Side chains at the interface of a minibinder and a bacterial protein

Our target is a protein from Alphaproteobacteria that contains a regulator of ribonuclease activity B domain. The site is a stretch of beta sheet with an available edge, bordered by helices and loops.

Here is the target sequence: MSLFEENAEILKSMKEDGSDLAPLRRVDFSQVFPSRASAESFASAAMKAGFDTAVEEVDRSEDPWDVTASKEMVSSAENVTAAEEKLGALAQASDGRSDGWGFMRV

And here is our starting minibinder, 73 residues long: RRRELFRETMRALRELARAVEEDERHPDEPSAVTPEQVARARALLERLGGPDALVGFRAGGRTADEILDAASR

Predicted structure:
């Protein structure tokens, strides 16, 4: 199953349960990194790509650096997948990887 | 603030998803999921406003409900 199909299935289920996905909202994309330098390199690239970023060290033995990249968007399967793919490629270039996404009710 | 609580809740669910995946990779080993992790994730969701507060969420190919269900088995 493709990343798009996985995201589309989840978002379809949210709509079916009564969630309103039409408004613009802030979507957070999580990535994890092995070092501060890797996390900061990703954050710089993500900011150039139009995302707000937050770098945090967490108490985890593997990849203890979290970066959250955030952007306001219509949280459609197309938009979420495109952002996840863009950020995932940037993360891989900095020795990191994608670690999910989420957004709150507006 | 509510946005900080949201980030904390997402992190707790992501860590729980990671522990569930560890169990799936290593079924012969003691569970990586602890009762404390499950309790913390549930408490954070409740503080955030319950399950409806997270309109969309995905970690490890799972929704928040799927993660909690897997972790509670």
């Amino acid at each position: 199953m493709s990343l798009f199909e996985e995201n589309a299935e989840i978002l379809k289920s949210m709509k079916e349960d009564g969630s309103d996905l039409a408004p613009l909202r802030r979507v957070d994309f999580s990535q994890v990194f092995p070092s501060r330098a890797s996390a900061e390199s990703f954050a710089s690239a993500a900011m150039k790509a139009g995302f707000d970023t937050a770098v945090e060290e967490v108490d985890r033995s593997e990849d203890p650096w979290d970066v959250t990249a955030s952007k306001e968007m219509v949280s459609s399967a197309e938009n979420v997948t495109a952002a996840e793919e863009k950020l995932g490629a940037l993360a891989q270039a900095s020795d990191g990887r994608s670690d999910g996404w989420g957004f709150m009710r507006v | 603030r509510r946005r900080e609580l949201f980030r904390e809740t997402m992190r707790a669910l992501r860590e729980l998803a990671r522990a569930v995946e560890e169990d799936e990779r290593h079924p012969d080993e003691p569970s990586a999921v602890t009762p404390e992790q499950v309790a913390r994730a549930r408490a954070l969701l409740e503080r955030l406003g319950g399950p409806d507060a997270l309109v969309g969420f995905r970690a490890g190919g799972r929704t928040a409900d799927e993660i909690l269900d897997a972790a509670s088995r």

All the structures and binding effects we discuss are computed rather than measured.

The binder's first helix lies across the sheet, setting Phe6 and Met10 against target Gly102 and reaching acidic residues with its arginines. A binder strand pairs with the target's edge at Trp101 and Phe103. We make each set of substitutions on the best binder so far, which we call the working design.

If we introduce arginine 2 to glutamine, methionine 10 to histidine and leucine 48 to glutamate, we see looser predicted binding. His10 hydrogen bonds to target Ser30 but gives up methionine's packing on Asp28 and Gly102. Backbone bonds to target Phe103 and Arg105 also go, though we cannot blame any single substitution.

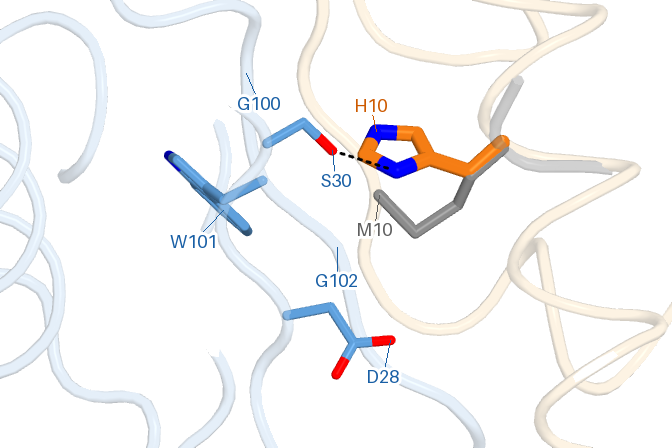
Methionine 10 to histidine near target Asp28, Ser30 and Gly102, with the old side chain gray, the new one orange and the target blue. These views use one predicted model apiece and draw its polar contacts as dashes; the text counts only contacts that most of the models share.

Checked in silico, arginine 2 to valine with glutamate 15 to aspartate looks like a wash. Val2 settles against target Met104, and the shorter acid keeps the salt bridge to target Arg60.

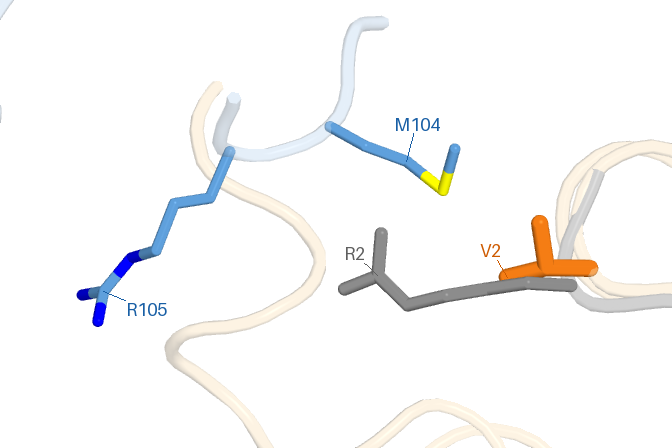
Arginine 2 to valine beside target Met104 and Arg105.

Aspartate 52 to alanine with alanine 53 to phenylalanine is predicted to make the binder neither tighter nor looser. We lose a salt bridge to target Arg105 while Phe53 gains packing on that residue and Met104, perhaps an even trade.

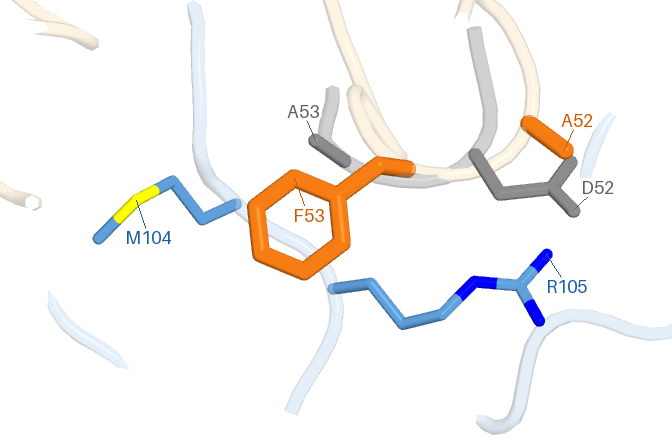
Aspartate 52 to alanine and alanine 53 to phenylalanine, with target Met104 and Arg105.

Now we look at phenylalanine 57 to isoleucine, and the predicted call is little change in binding. Both side chains only graze the target. Backbone bonds from binder residues 53 and 55 disappear, so the contacts do not readily explain the tie.

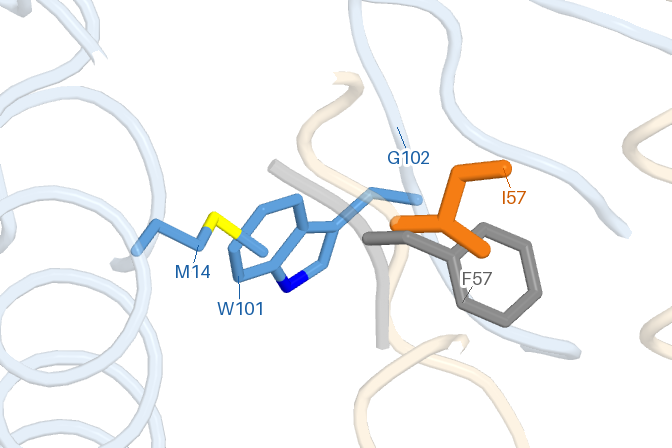
Phenylalanine 57 to isoleucine near target Met14, Trp101 and Gly102.

If we introduce arginine 14 to lysine, valine 55 to phenylalanine and glycine 56 to tyrosine, computed binding loosens. Lys14 keeps the salt bridges to target Asp66 and Asp99. But the strand lets go of target Phe103, and Tyr56 replaces binder Arg58 as the backbone partner of target Trp101, suggesting that the bulky rings shift the pairing.

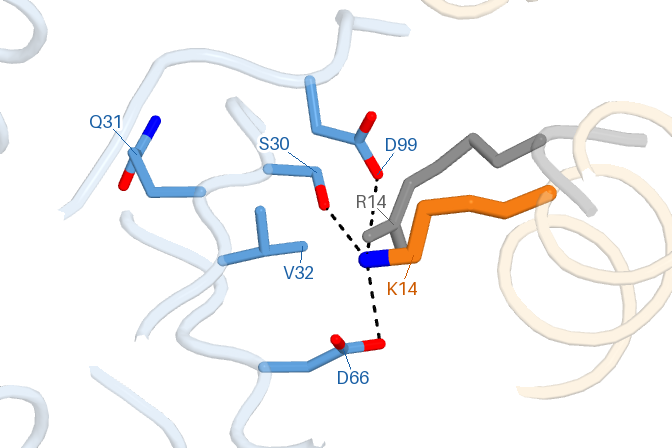
Arginine 14 to lysine among target Ser30, Asp66 and Asp99.

In silico, the design with phenylalanine 6 to aspartate, arginine 7 to lysine and alanine 53 to leucine looks like a downgrade. Asp6 retains only target Met104 from the ring's broad footprint, Lys7 loses the bridge to target Glu56, and Leu53 loses the backbone bond to target Arg105. Any of these could matter.

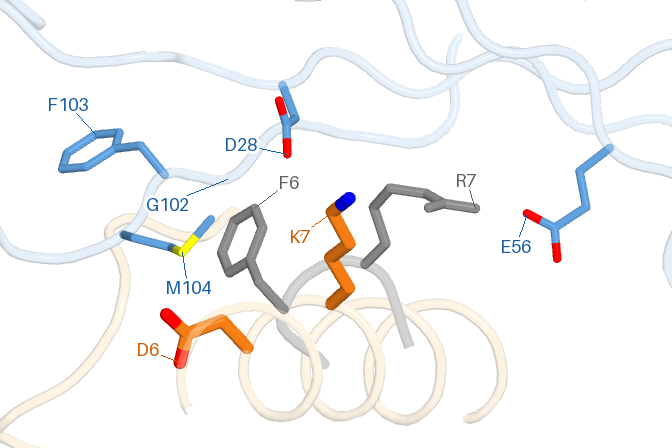
Phenylalanine 6 to aspartate and arginine 7 to lysine, with target Asp28, Glu56 and Met104.

Valine 55 to alanine is expected to make a tighter binder than the working design, which is still our starting sequence. This strand residue stays paired with target Phe103, sheds its packing on Met104 and gains a backbone hydrogen bond to target Ser19. The smaller side chain may let the strand sit closer. We carry Ala55 forward.

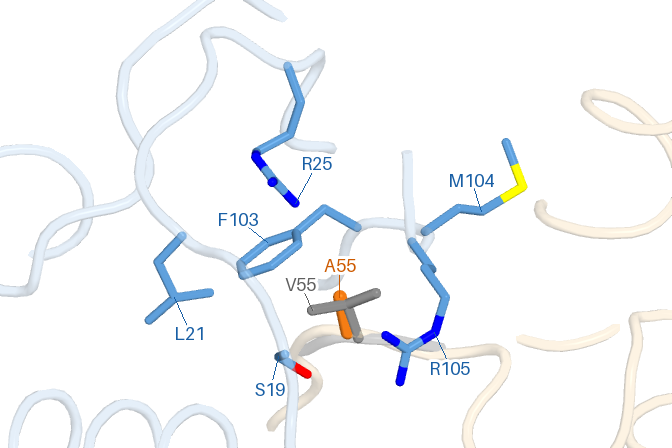
Valine 55 to alanine among target Ser19, Phe103 and Arg105.

For methionine 10 to arginine with phenylalanine 57 to alanine, the predicted call is reduced binding. Arg10 hydrogen bonds to target Ser30 and Gly100, and Ala57 pairs with target Trp101. However, binder Arg11 loses target Val58 and Asp66, so another arginine may crowd this helix face.

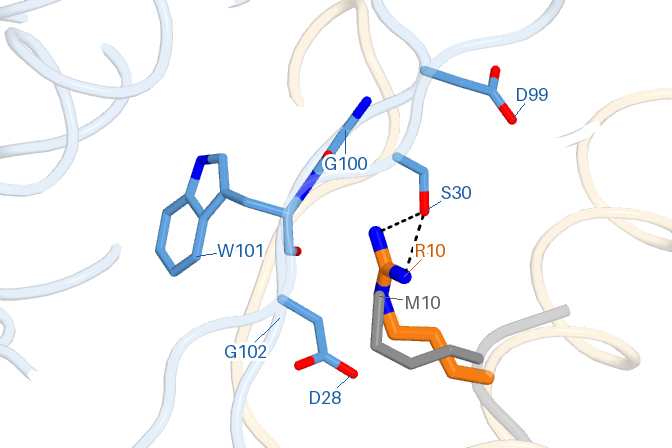
Methionine 10 to arginine near target Ser30, Gly100 and Trp101.

If we change glutamate 15 to tryptophan, we see looser modelled binding. The helix gives up its salt bridge to target Arg60, and the uncharged ring finds no lasting contact in return.

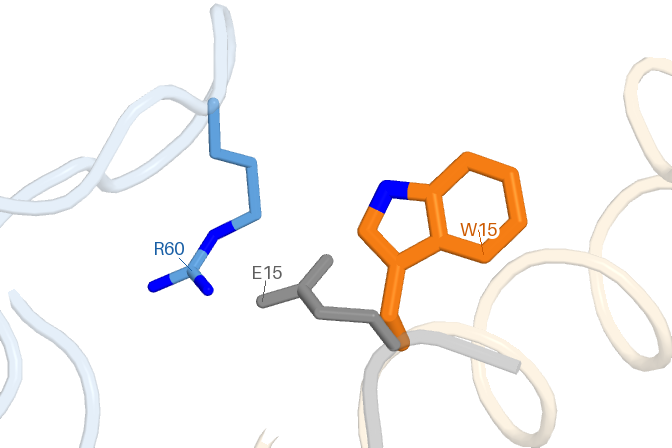
Glutamate 15 to tryptophan beside target Arg60.

Checked computationally, alanine 55 to tyrosine looks like a downgrade. The ring reaches target Asp20 and Arg25, and the backbone pairing survives. These contacts do not explain the loss, though the result fits a preference for something small here.

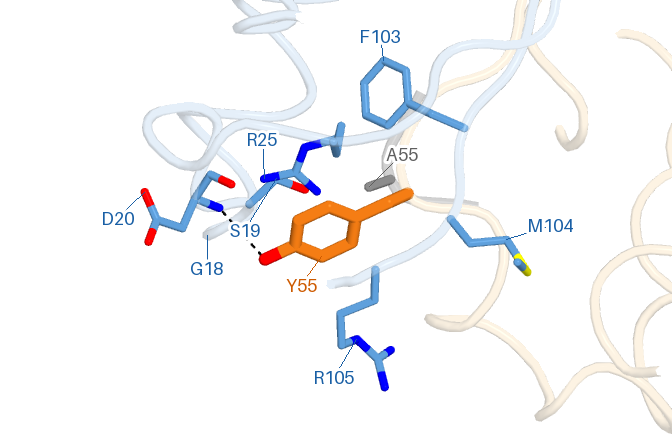
Alanine 55 to tyrosine among target Ser19, Asp20, Arg25 and Phe103.

Methionine 10 to tyrosine is predicted to make a looser binder. Tyrosine keeps methionine's packing and adds hydrogen bonds to target Ser30 and Gly100, but binder Phe6 comes off target Asp28, and binder Arg3 off target Arg26. Fitting the ring may come at its neighbours' expense.

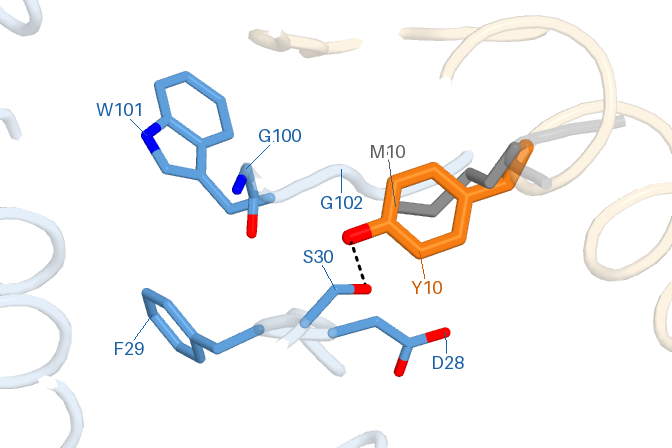
Methionine 10 to tyrosine near target Asp28, Ser30 and Gly100.

We turn to leucine 48 to isoleucine, and the prediction is essentially no effect on binding. This residue in the second helix now rests more fully against target Met104, apparently to little advantage.

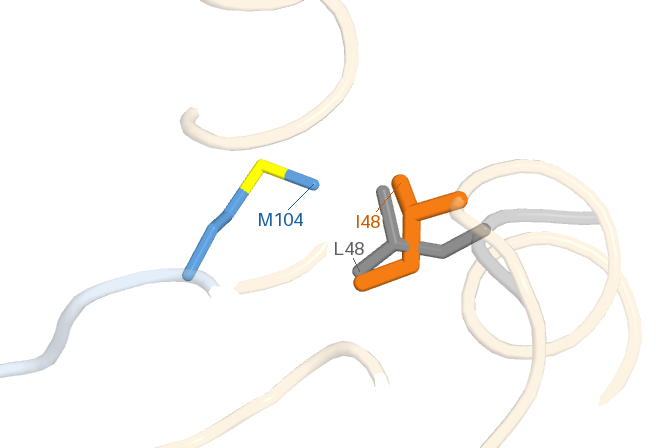
Leucine 48 to isoleucine beside target Met104.

If we introduce leucine 54 to lysine, predicted binding becomes far looser. This loop leucine only brushes the target, yet without it binder Phe6 and Met10 lose target Asp28, and binder Glu15 loses target Arg60. Perhaps leucine supports the binder's own fold in a way a charged side chain cannot.

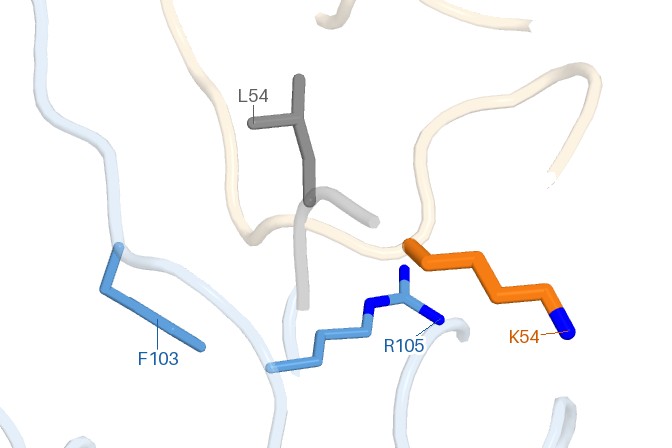
Leucine 54 to lysine near target Phe103 and Arg105.

In silico, phenylalanine 6 to histidine looks like a step down. Histidine hydrogen bonds to target Asp28 but leaves Gly102, and binder Arg3 loses its bridge to that same aspartate. Because glycine has no side chain, it leaves a flat patch that a larger, nonpolar ring probably covers better.

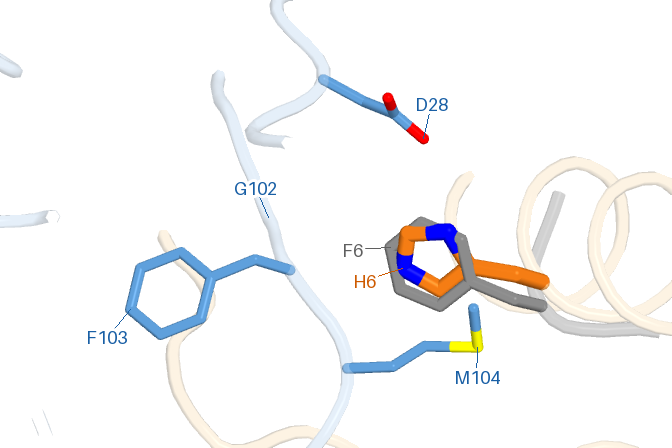
Phenylalanine 6 to histidine with target Asp28, Gly102 and Met104.

Arginine 14 to lysine with alanine 55 to leucine is expected to make a far looser binder. Lys14 keeps the salt bridge to target Asp99 but loses the bond to its backbone and the bridge to Asp66. Leu55 loses the hydrogen bond to target Ser19. We cannot separate their costs.

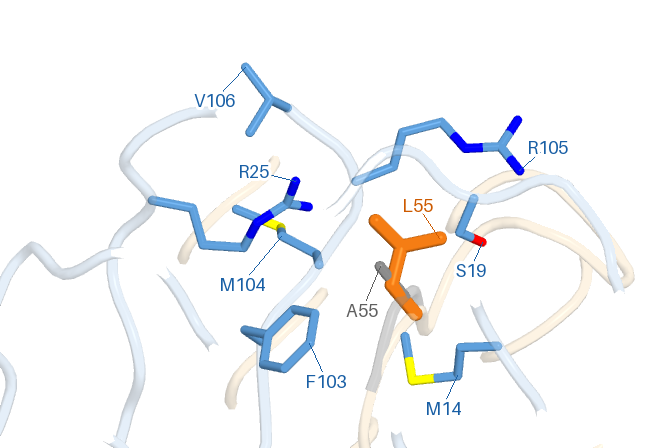
Alanine 55 to leucine among target Met14, Ser19 and Phe103.

For glycine 56 to aspartate, the predicted call is greatly reduced binding. The binder cannot be placed reliably, so we have no new contacts to read. Glycine pairs with target Phe103, and there may be no room for a charged side chain in that arrangement.

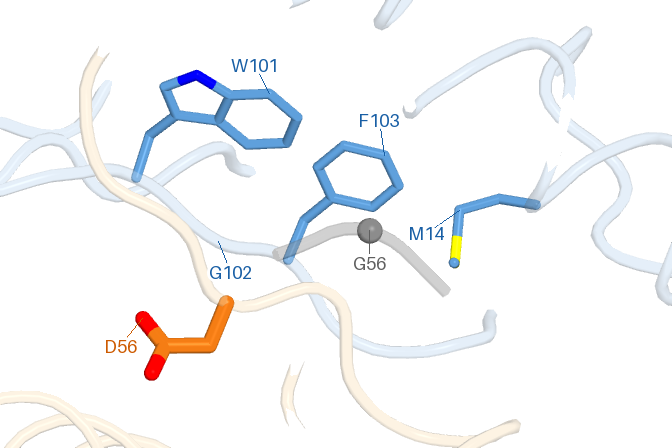
Glycine 56 to aspartate, laid onto the working design's pose near target Met14, Trp101 and Phe103.

If we introduce glutamate 4 to alanine, aspartate 52 to methionine and phenylalanine 57 to methionine, we see tighter computed binding. Met52 adds packing on target Asp17 and Gly18, while Ala4 makes no lasting contact and Met57 only skims the surface. That packing may help, but nothing isolates it, and binder Met10 and Glu15 both lose contacts. All three substitutions enter the working design.

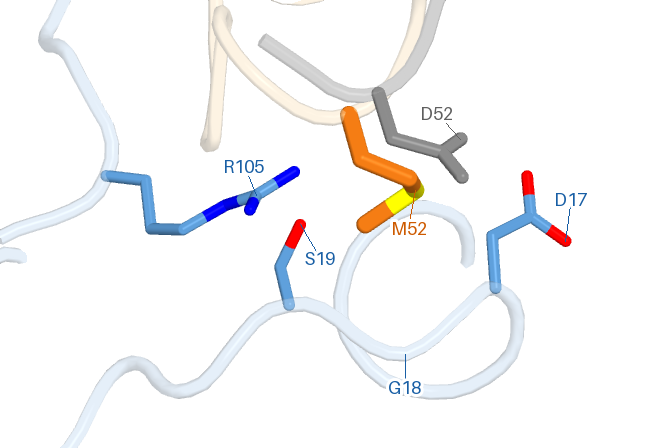
Aspartate 52 to methionine near target Asp17, Gly18 and Arg105.

Checked in silico, phenylalanine 6 to asparagine looks like a large downgrade. The small polar side chain loses target Asp28, Gly102 and Phe103, and binder Arg3 again loses its salt bridge. This strengthens the case for a nonpolar ring here.

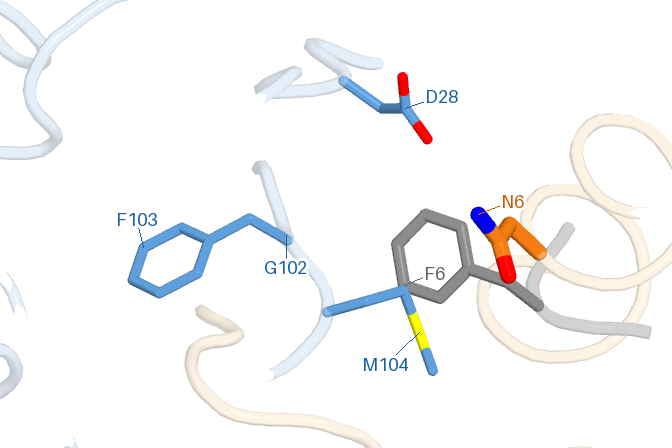
Phenylalanine 6 to asparagine with target Asp28, Gly102, Phe103 and Met104.

Alanine 32 to proline with leucine 45 to arginine is predicted to make a tighter binder, and we keep both. Pro32 sits in a loop and Arg45 in the second helix, neither in steady contact with the target. Binder Glu15 regains its bridge to target Arg60, but the contacts do not tell us how these substitutions help.

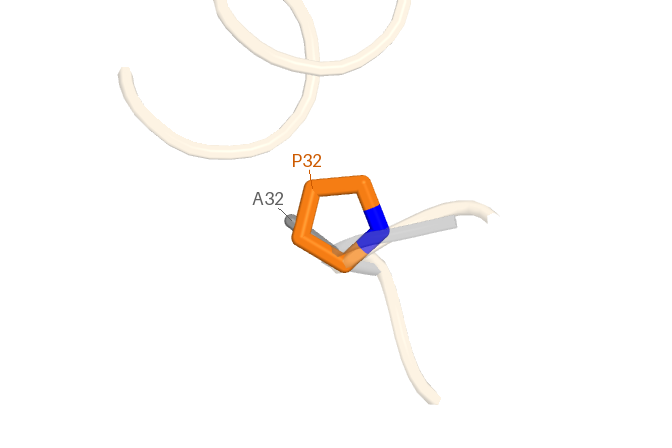
Alanine 32 to proline, with no target residue near enough to draw.

That gives us our best design, predicted to bind far better than the start. It carries Ala4, Pro32, Arg45, Met52, Ala55 and Met57, and its sequence is: RRRALFRETMRALRELARAVEEDERHPDEPSPVTPEQVARARALRERLGGPMALAGMRAGGRTADEILDAASR

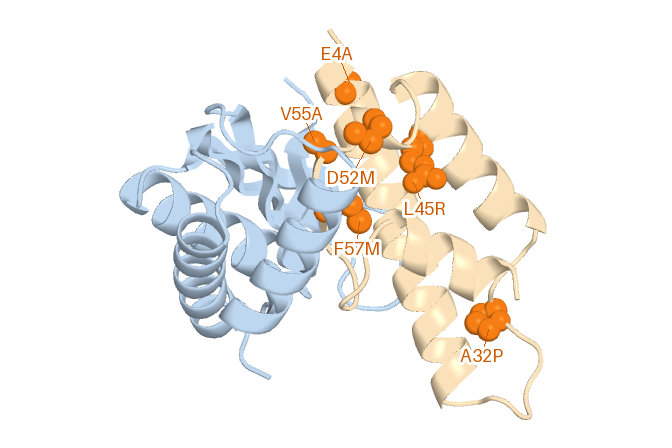
The final complex, with the target pale blue, the binder pale orange and the substituted side chains as orange spheres.

So what does this target want? On the binder's first helix, the predictions favor phenylalanine at 6 and flexible, nonpolar methionine at 10, covering the patch around target Gly102. Around them the best design keeps complementary charges: binder Arg3, Arg11, Arg14 and Arg18 against target Asp28, Glu56, Asp66 and Asp99, and an acid at 15 for target Arg60.

Along the binder's strand, the predictions favor alanine at 55 and glycine at 56 for pairing with target Phe103, with hydrophobic Leu54 just before them. Binder Arg58, never varied, pairs with target Trp101 and bridges to target Glu6 and Glu84. Binder positions 2, 48, 52 and 57 allow some latitude. The predictions advise against bulk at 55, charge at 54 or 56, and polar replacements at 6 or 10, even when those offer a new hydrogen bond.